Scientist: What surface does this minibinder cover on glycine cleavage system H protein?

The target sequence is MSNVPTELKYALSHEWVRADGDGVYSVGITEHAQELLGDMVFVDLPEVGSDVSAGSDCAVAESVKAASDIYAPISGEIVAVNTELENSPELVNSAPYTDGWLFSIKAADESELDNLLDADAYLAAIEE

The starting binder is SSEVEEYIARLYGIAARIVERKSKSPEELEKHIKMLENIFDKMFKLVEEKGPENIDEDELIEKLTEGLLVIGNKENLEEAIKEFEEIVLSVFQ

Predicted structure:
């Protein structure tokens, strides 16, 4: 599997987490996850203002052949969603770490980041 | 009862959610859902006529994906649904 940026944190369920400052974190799915799902045709994003709990499903990514729940990697409030995905879900495939981001969380408990994997640990997990 | 029919059923579900997201009124939604229902009735009839075992699943997935992206991307929903119809029905040509 290909690109696993070293500056991000990862969940075993294939979400990545980027620190945006001020306790806000962007979330998306990895290049590995989008390869497994195939071409994206629909993304169901959480509602801005809603609360999520770490490990709970909060979004769905769908191709014609598969659907995958997206799990919140940390607990908090959804403060932004990527509305470009309403018209261009393929950004999740072409730019999973950049324009294909999914949502942002204002963290309730930043210590939950300690439960996430660094890039080396995530890469080792998906190569097995 | 085949994987082809399951893919088509998933396609209906996804297409209906896209149309619901993009429709501006209950009247527009009703019109566009009816258009989708008609298209899917045609698809199920064509699957029955051709036989599910005679349909190339890879081509089906490709065309279904292409069709859904058209509905999602086009500003004019009615035109998008008509183009969607052309794309997905081409699998049965």
């Amino acid at each position: 599997m290909s690109n696993v940026p070293t500056e991000l944190k990862y969940a075993l369920s294939h979400e990545w987490v980027r620190a945006d400052g001020d306790g806000v974190y962007s979330v998306g799915i990895t290049e590995h996850a989008q390869e497994l799902l195939g071409d994206m045709v629909f993304v169901d994003l959480p509602e801005v203002g809603s609360d999520v709990s770490a490990g709970s499903d909060c979004a769905v990514a769908e191709s014609v052949k598969a659907a995958s729940d997206i799990y919140a990697p940390i607990s908090g409030e959804i403060v932004a969603v990527n509305t470009e995905l309403e018209n261009s879900p393929e950004l999740v495939n072409s730019a999973p770490y950049t324009d294909g981001w999914l949502f942002s969380i204002k963290a309730a408990d930043e210590s939950e980041l300690d439960n996430l994997l660094d890039a080396d640990a995530y890469l080792a997990a998906i190569e097995e | 009862s085949s994987e082809v029919e399951e893919y088509i059923a998933r396609l209906y579900g996804i297409a209906a959610r896209i149309v619901e997201r993009k429709s501006k009124s209950p009247e527009e939604l009703e019109k566009h859902i009816k258009m989708l229902e008609n298209i899917f009735d045609k698809m199920f009839k064509l699957v029955e006529e051709k036989g599910p075992e005679n349909i190339d699943e890879d081509e089906l997935i490709e065309k279904l994906t292409e069709g859904l992206l058209v509905i999602g991307n086009k500003e004019n929903l009615e035109e998008a649904i008509k183009e969607f119809e052309e794309i997905v029905l081409s699998v049965f040509q």

Colleague: Its first and third helices cover target strand residues V41, F42 and E62, the loop bearing V64 and K65, and a mostly helical stretch from E86 to E90. All structures and binding outcomes here are computed predictions, not measurements.

Scientist: In what direction, if any, would the binder replacement G72→S move binding?

Colleague: Sharply upward, by prediction. Glycine, on helix 3, only grazes target E86 and N87, whereas serine rests against N87 and P89, probably filling a small gap. Binder T65 also gains contact with target D39. This mutant becomes the incumbent, the design on which further replacements are made.

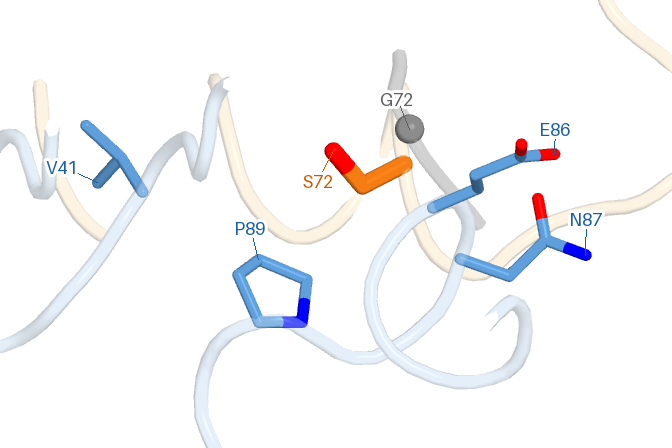
G72→S, with the old residue gray, the new one orange, and target V41, E86, N87 and P89 blue. Dashes in these pictures mark polar contacts in a single prediction; some don't hold up in repeat predictions, and the text doesn't count them.

Scientist: Does S72→E improve complementarity at the interface?

Colleague: No, predicted binding worsens greatly. The mutant cannot be placed reliably, so its contacts are unknown. A long, charged side chain may fit poorly where serine meets target N87 and P89.

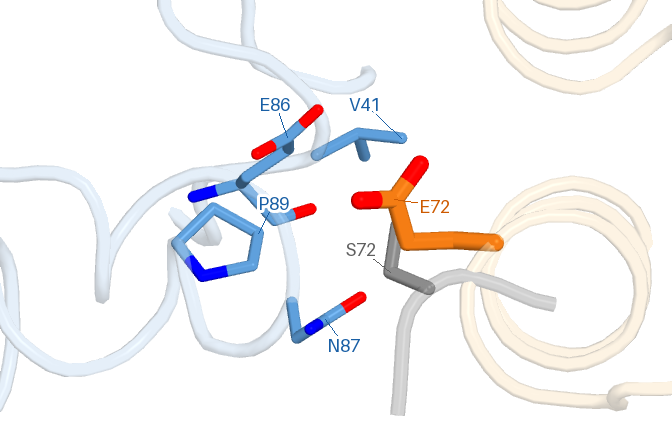
S72→E near target V41, E86, N87 and P89.

Scientist: With R21→N + N73→Y, would you call the binder stronger or weaker?

Colleague: Much weaker, as modelled. On helix 1, R21 lies against target F42 and E86 and hydrogen-bonds to the V43 backbone; asparagine merely brushes F42. On helix 3, tyrosine loses N73's hydrogen bond to the target N87 backbone. Either loss could contribute.

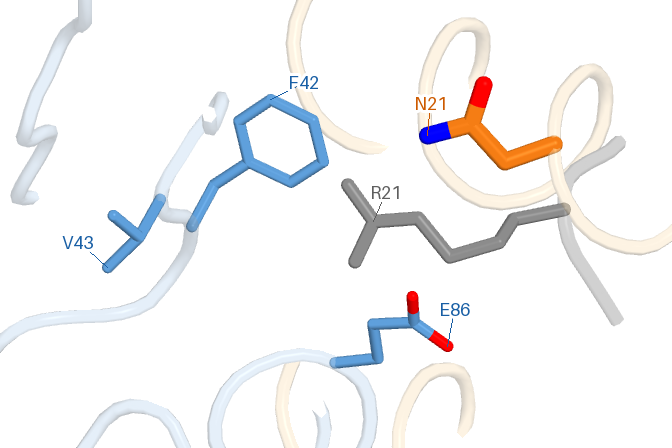
R21→N near target F42, V43 and E86.

Scientist: Does L69→S confer improved recognition of the target?

Colleague: No, predicted recognition is far worse. This helix 3 leucine sits against target V41 and P89. The mutant has no dependable structure, but serine is presumably too small and polar to cover that nonpolar patch.

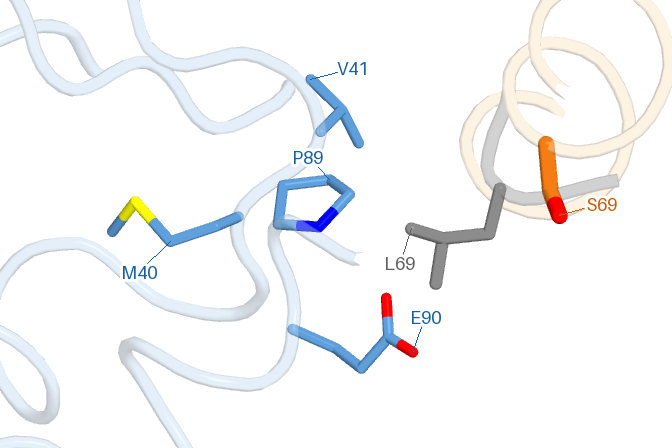
L69→S near target M40, V41, P89 and E90.

Scientist: Which way, if any, would Y7→L move binding?

Colleague: Upward, in the prediction, and L7 joins S72 in the incumbent. Tyrosine on helix 1 leans on target V64 and K65, while leucine scarcely reaches V64. Binder L11 gains contact with V64, but binder L64 loses it, and binder I14 leaves target F42. These contacts do not readily explain the gain.

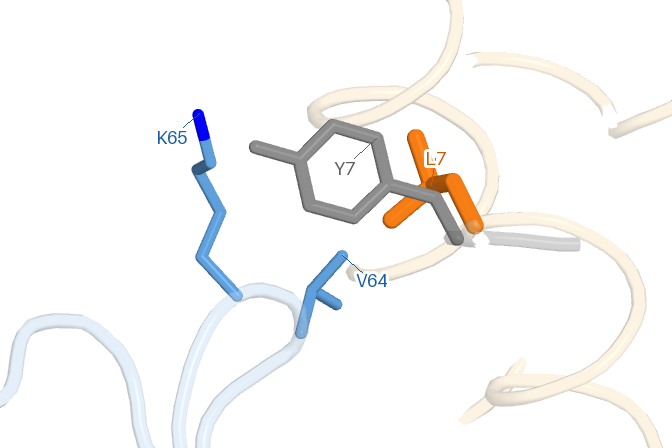
Y7→L beside target V64 and K65.

Scientist: Does K22→T + S72→Q make the surfaces more complementary?

Colleague: No, computed binding is far worse. Threonine loses K22's faint contact with target N87. Glutamine keeps target P89 and hydrogen-bonds to the V41 backbone, but gives up serine's packing on N87. Binder R21 also loses its bond to target V43. The longer side chain at 72 may disturb the fit, though neither replacement is tested alone.

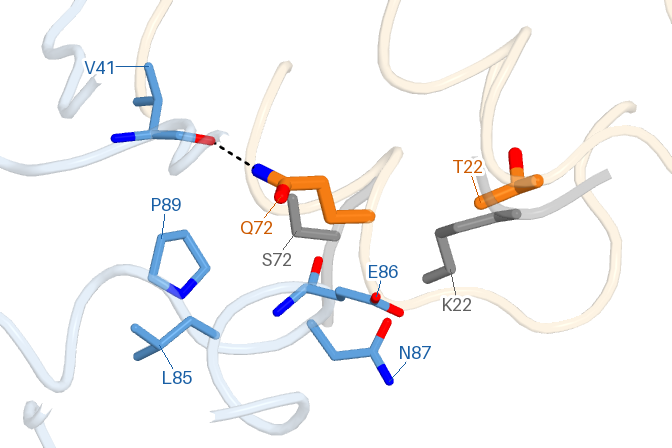
K22→T + S72→Q near target V41, E86, N87 and P89.

Scientist: Would R21→V give a stronger or weaker binder?

Colleague: A far weaker one is predicted. Valine still touches target F42 and E86, but its side chain cannot hydrogen-bond to the V43 backbone. Binder T65 and L69 also lose contact with target V41 and P89, respectively. New contacts, including a salt bridge from binder R17 to target D44, apparently fail to compensate.

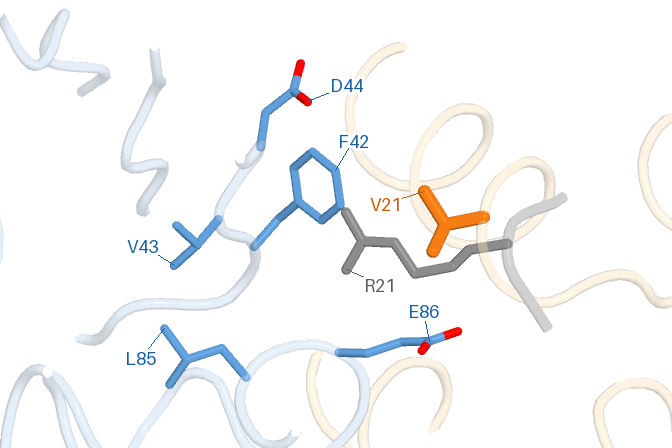
R21→V near target F42, V43, D44 and E86.

Scientist: Does R21→I improve recognition?

Colleague: No, modelled recognition falls steeply. Isoleucine likewise preserves packing on target F42 and E86 without the V43 bond, and binder R10 loses its bond to the target A66 backbone. Hydrophobic bulk seems a poor substitute for arginine's reach and hydrogen-bonding tip.

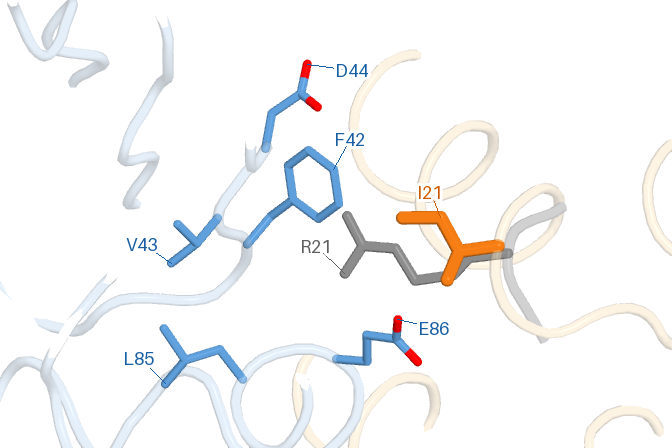
R21→I near target F42, V43, D44 and E86.

Scientist: In what direction would N73→P shift binding?

Colleague: Downward, by prediction. Asparagine hydrogen-bonds to the target N87 backbone, whereas proline has no donor and only skims that residue. Proline may also strain helix 3.

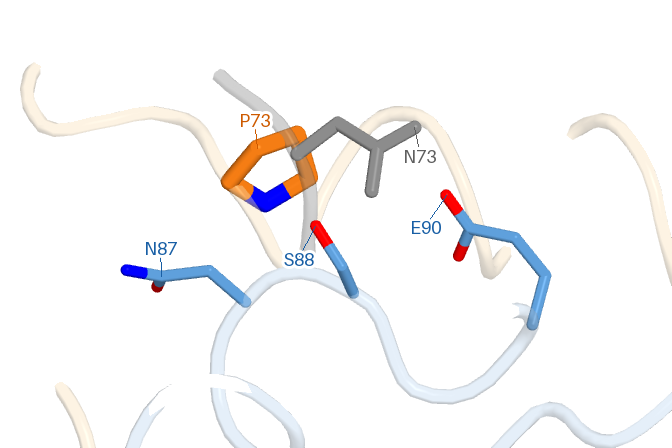
N73→P beside target N87, S88 and E90.

Scientist: Does R17→T improve the fit to the target?

Colleague: No, predicted binding worsens. This helix 1 arginine lies on target F42 and forms a salt bridge with E62. Threonine retains only the F42 contact, which points to the lost charge pair as the cost.

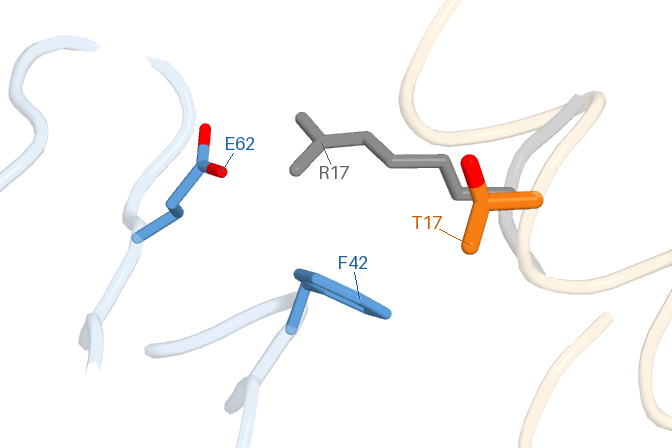
R17→T beside target F42 and E62.

Scientist: Would you call the R17→Y + R21→N mutant stronger or weaker?

Colleague: Far weaker, as computed. Tyrosine stays on target F42 but cannot form the E62 salt bridge. Asparagine loses the bond to target V43 and hardly reaches F42 or E86. Both losses echo the single replacements at these positions, though their shares cannot be separated.

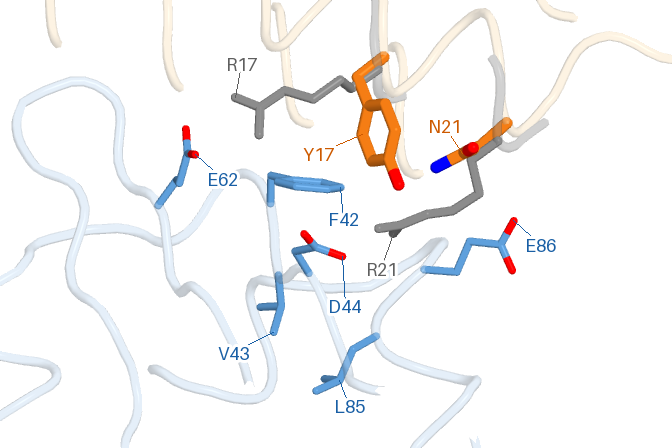
R17→Y + R21→N near target F42, V43, E62 and E86.

Scientist: Does I14→M help the binder recognize its target?

Colleague: No, predicted recognition is much poorer. In the incumbent, this helix 1 isoleucine rests on target V41. The mutant's placement is too uncertain to interpret, though a longer, flexible methionine may fit less well than a compact, branched side chain.

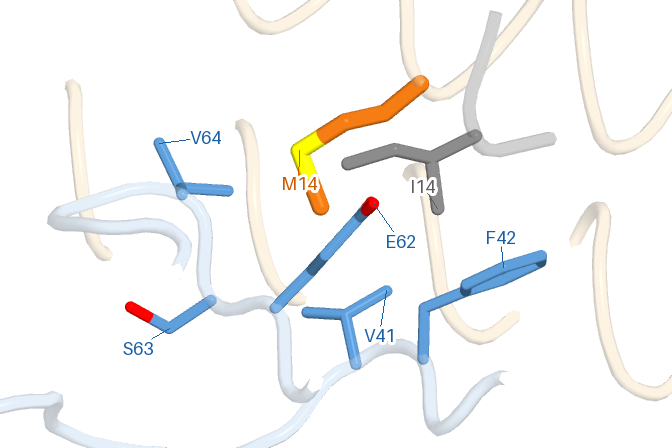
I14→M near target V41, F42, E62, S63 and V64.

Scientist: Where would L11→T + R17→K take binding?

Colleague: Strongly upward, in the prediction, and both enter the incumbent. Threonine on helix 1 loosens L11's contact with target V64, while lysine keeps arginine's packing on target F42 and salt bridge to E62. Binder L7 and R10 now meet target K65, and binder I14 meets E62, although binder I61 leaves V64. Helix 1 may settle more favorably, but neither replacement can be credited alone.

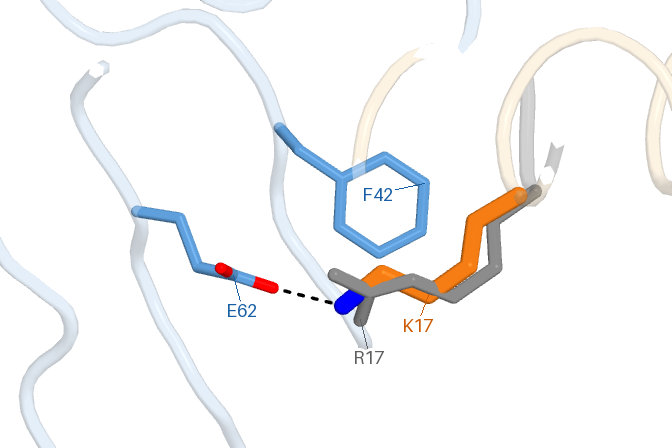
R17→K beside target F42 and E62.

Scientist: Does R21→K + S72→K improve complementarity?

Colleague: No, modelled binding drops heavily. K21 keeps target F42 but loses E86 and the V43 bond, so positive charge alone may not suffice there. K72 retains serine's contacts and adds a bond to the target E86 backbone, yet binder L69 leaves target P89 and binder N73 loses its bond to target N87. Either lysine could be responsible.

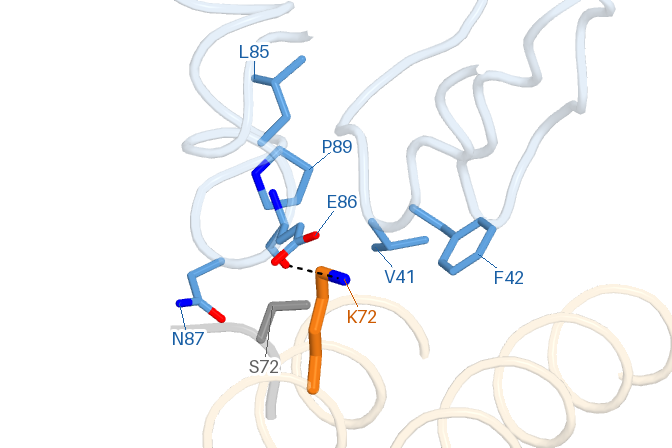
S72→K near target V41, E86, N87 and P89.

Scientist: Would L69→E leave the binder stronger or weaker?

Colleague: Weaker, by prediction. Leucine spans target V41 and P89, whereas glutamate finds no lasting contact. Together with the serine mutant at 69, this suggests that the patch needs a hydrophobic partner.

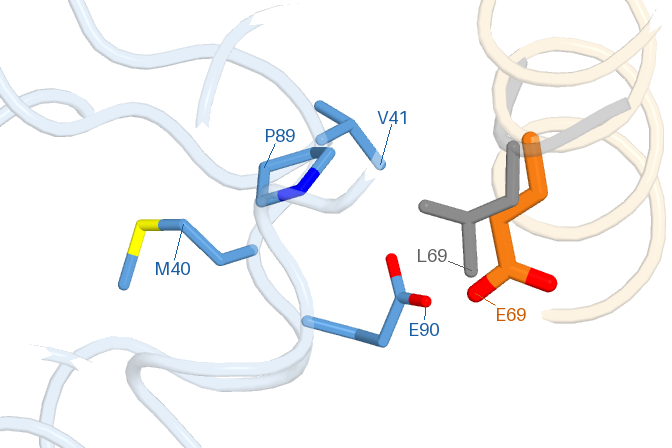
L69→E near target M40, V41, P89 and E90.

Scientist: Does I14→Y confer better recognition?

Colleague: No, computed recognition is far worse. Isoleucine here contacts target V41, F42 and E62. Tyrosine gives up F42 while adding hydrogen bonds to E62 and the S63 backbone. Binder L7 and R10 also leave target K65, and binder R21 loses its bond to target V43. As with methionine, a longer side chain may unseat helix 1.

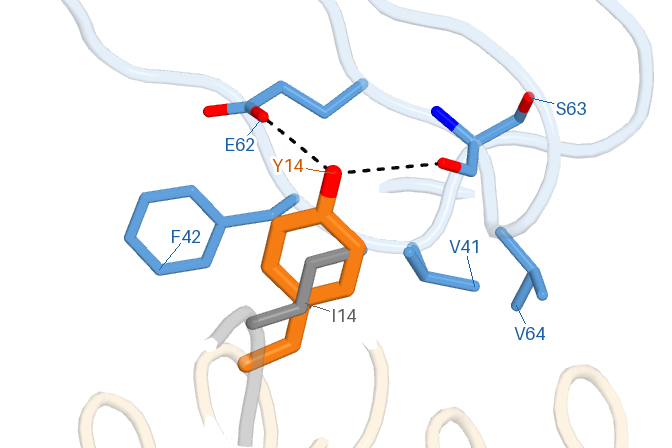
I14→Y near target V41, F42, E62, S63 and V64.

Scientist: Which design ranks best overall?

Colleague: The one carrying Y7→L + L11→T + R17→K + G72→S. It is predicted to bind far better than the start, with a confidently modelled interface.

Its sequence is SSEVEELIARTYGIAAKIVERKSKSPEELEKHIKMLENIFDKMFKLVEEKGPENIDEDELIEKLTEGLLVISNKENLEEAIKEFEEIVLSVFQ

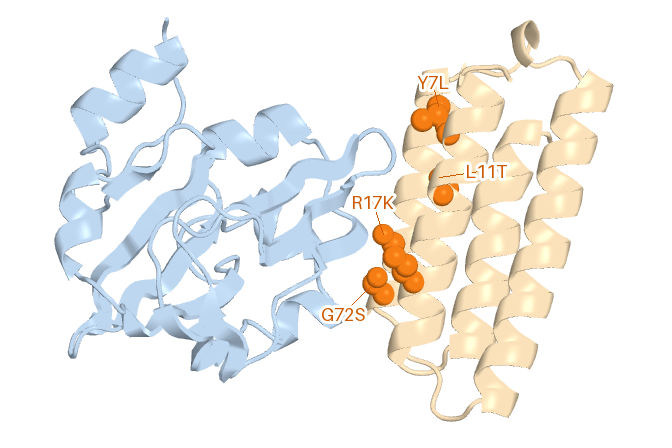
The final complex, with the target pale blue, the binder pale orange and side chains that differ from the start as orange spheres.

Scientist: What does this target want from a binder?

Colleague: The predictions favor a hydrophobic center, with binder I14, I18, L68 and L69 covering target V41, F42 and P89. Around it, positive side chains at binder positions 10 and 17 pair with target E62, while binder R21 and N73 hydrogen-bond to the target backbone at V43 and N87. They also favor a small serine at 72, leucine over tyrosine at 7, and threonine at 11 together with lysine at 17.

They disfavor replacing R21, lengthening I14, making position 69 polar, removing the charge at 17 or putting proline at 73. Long side chains at 72 also look unfavorable, although only glutamate is tested alone.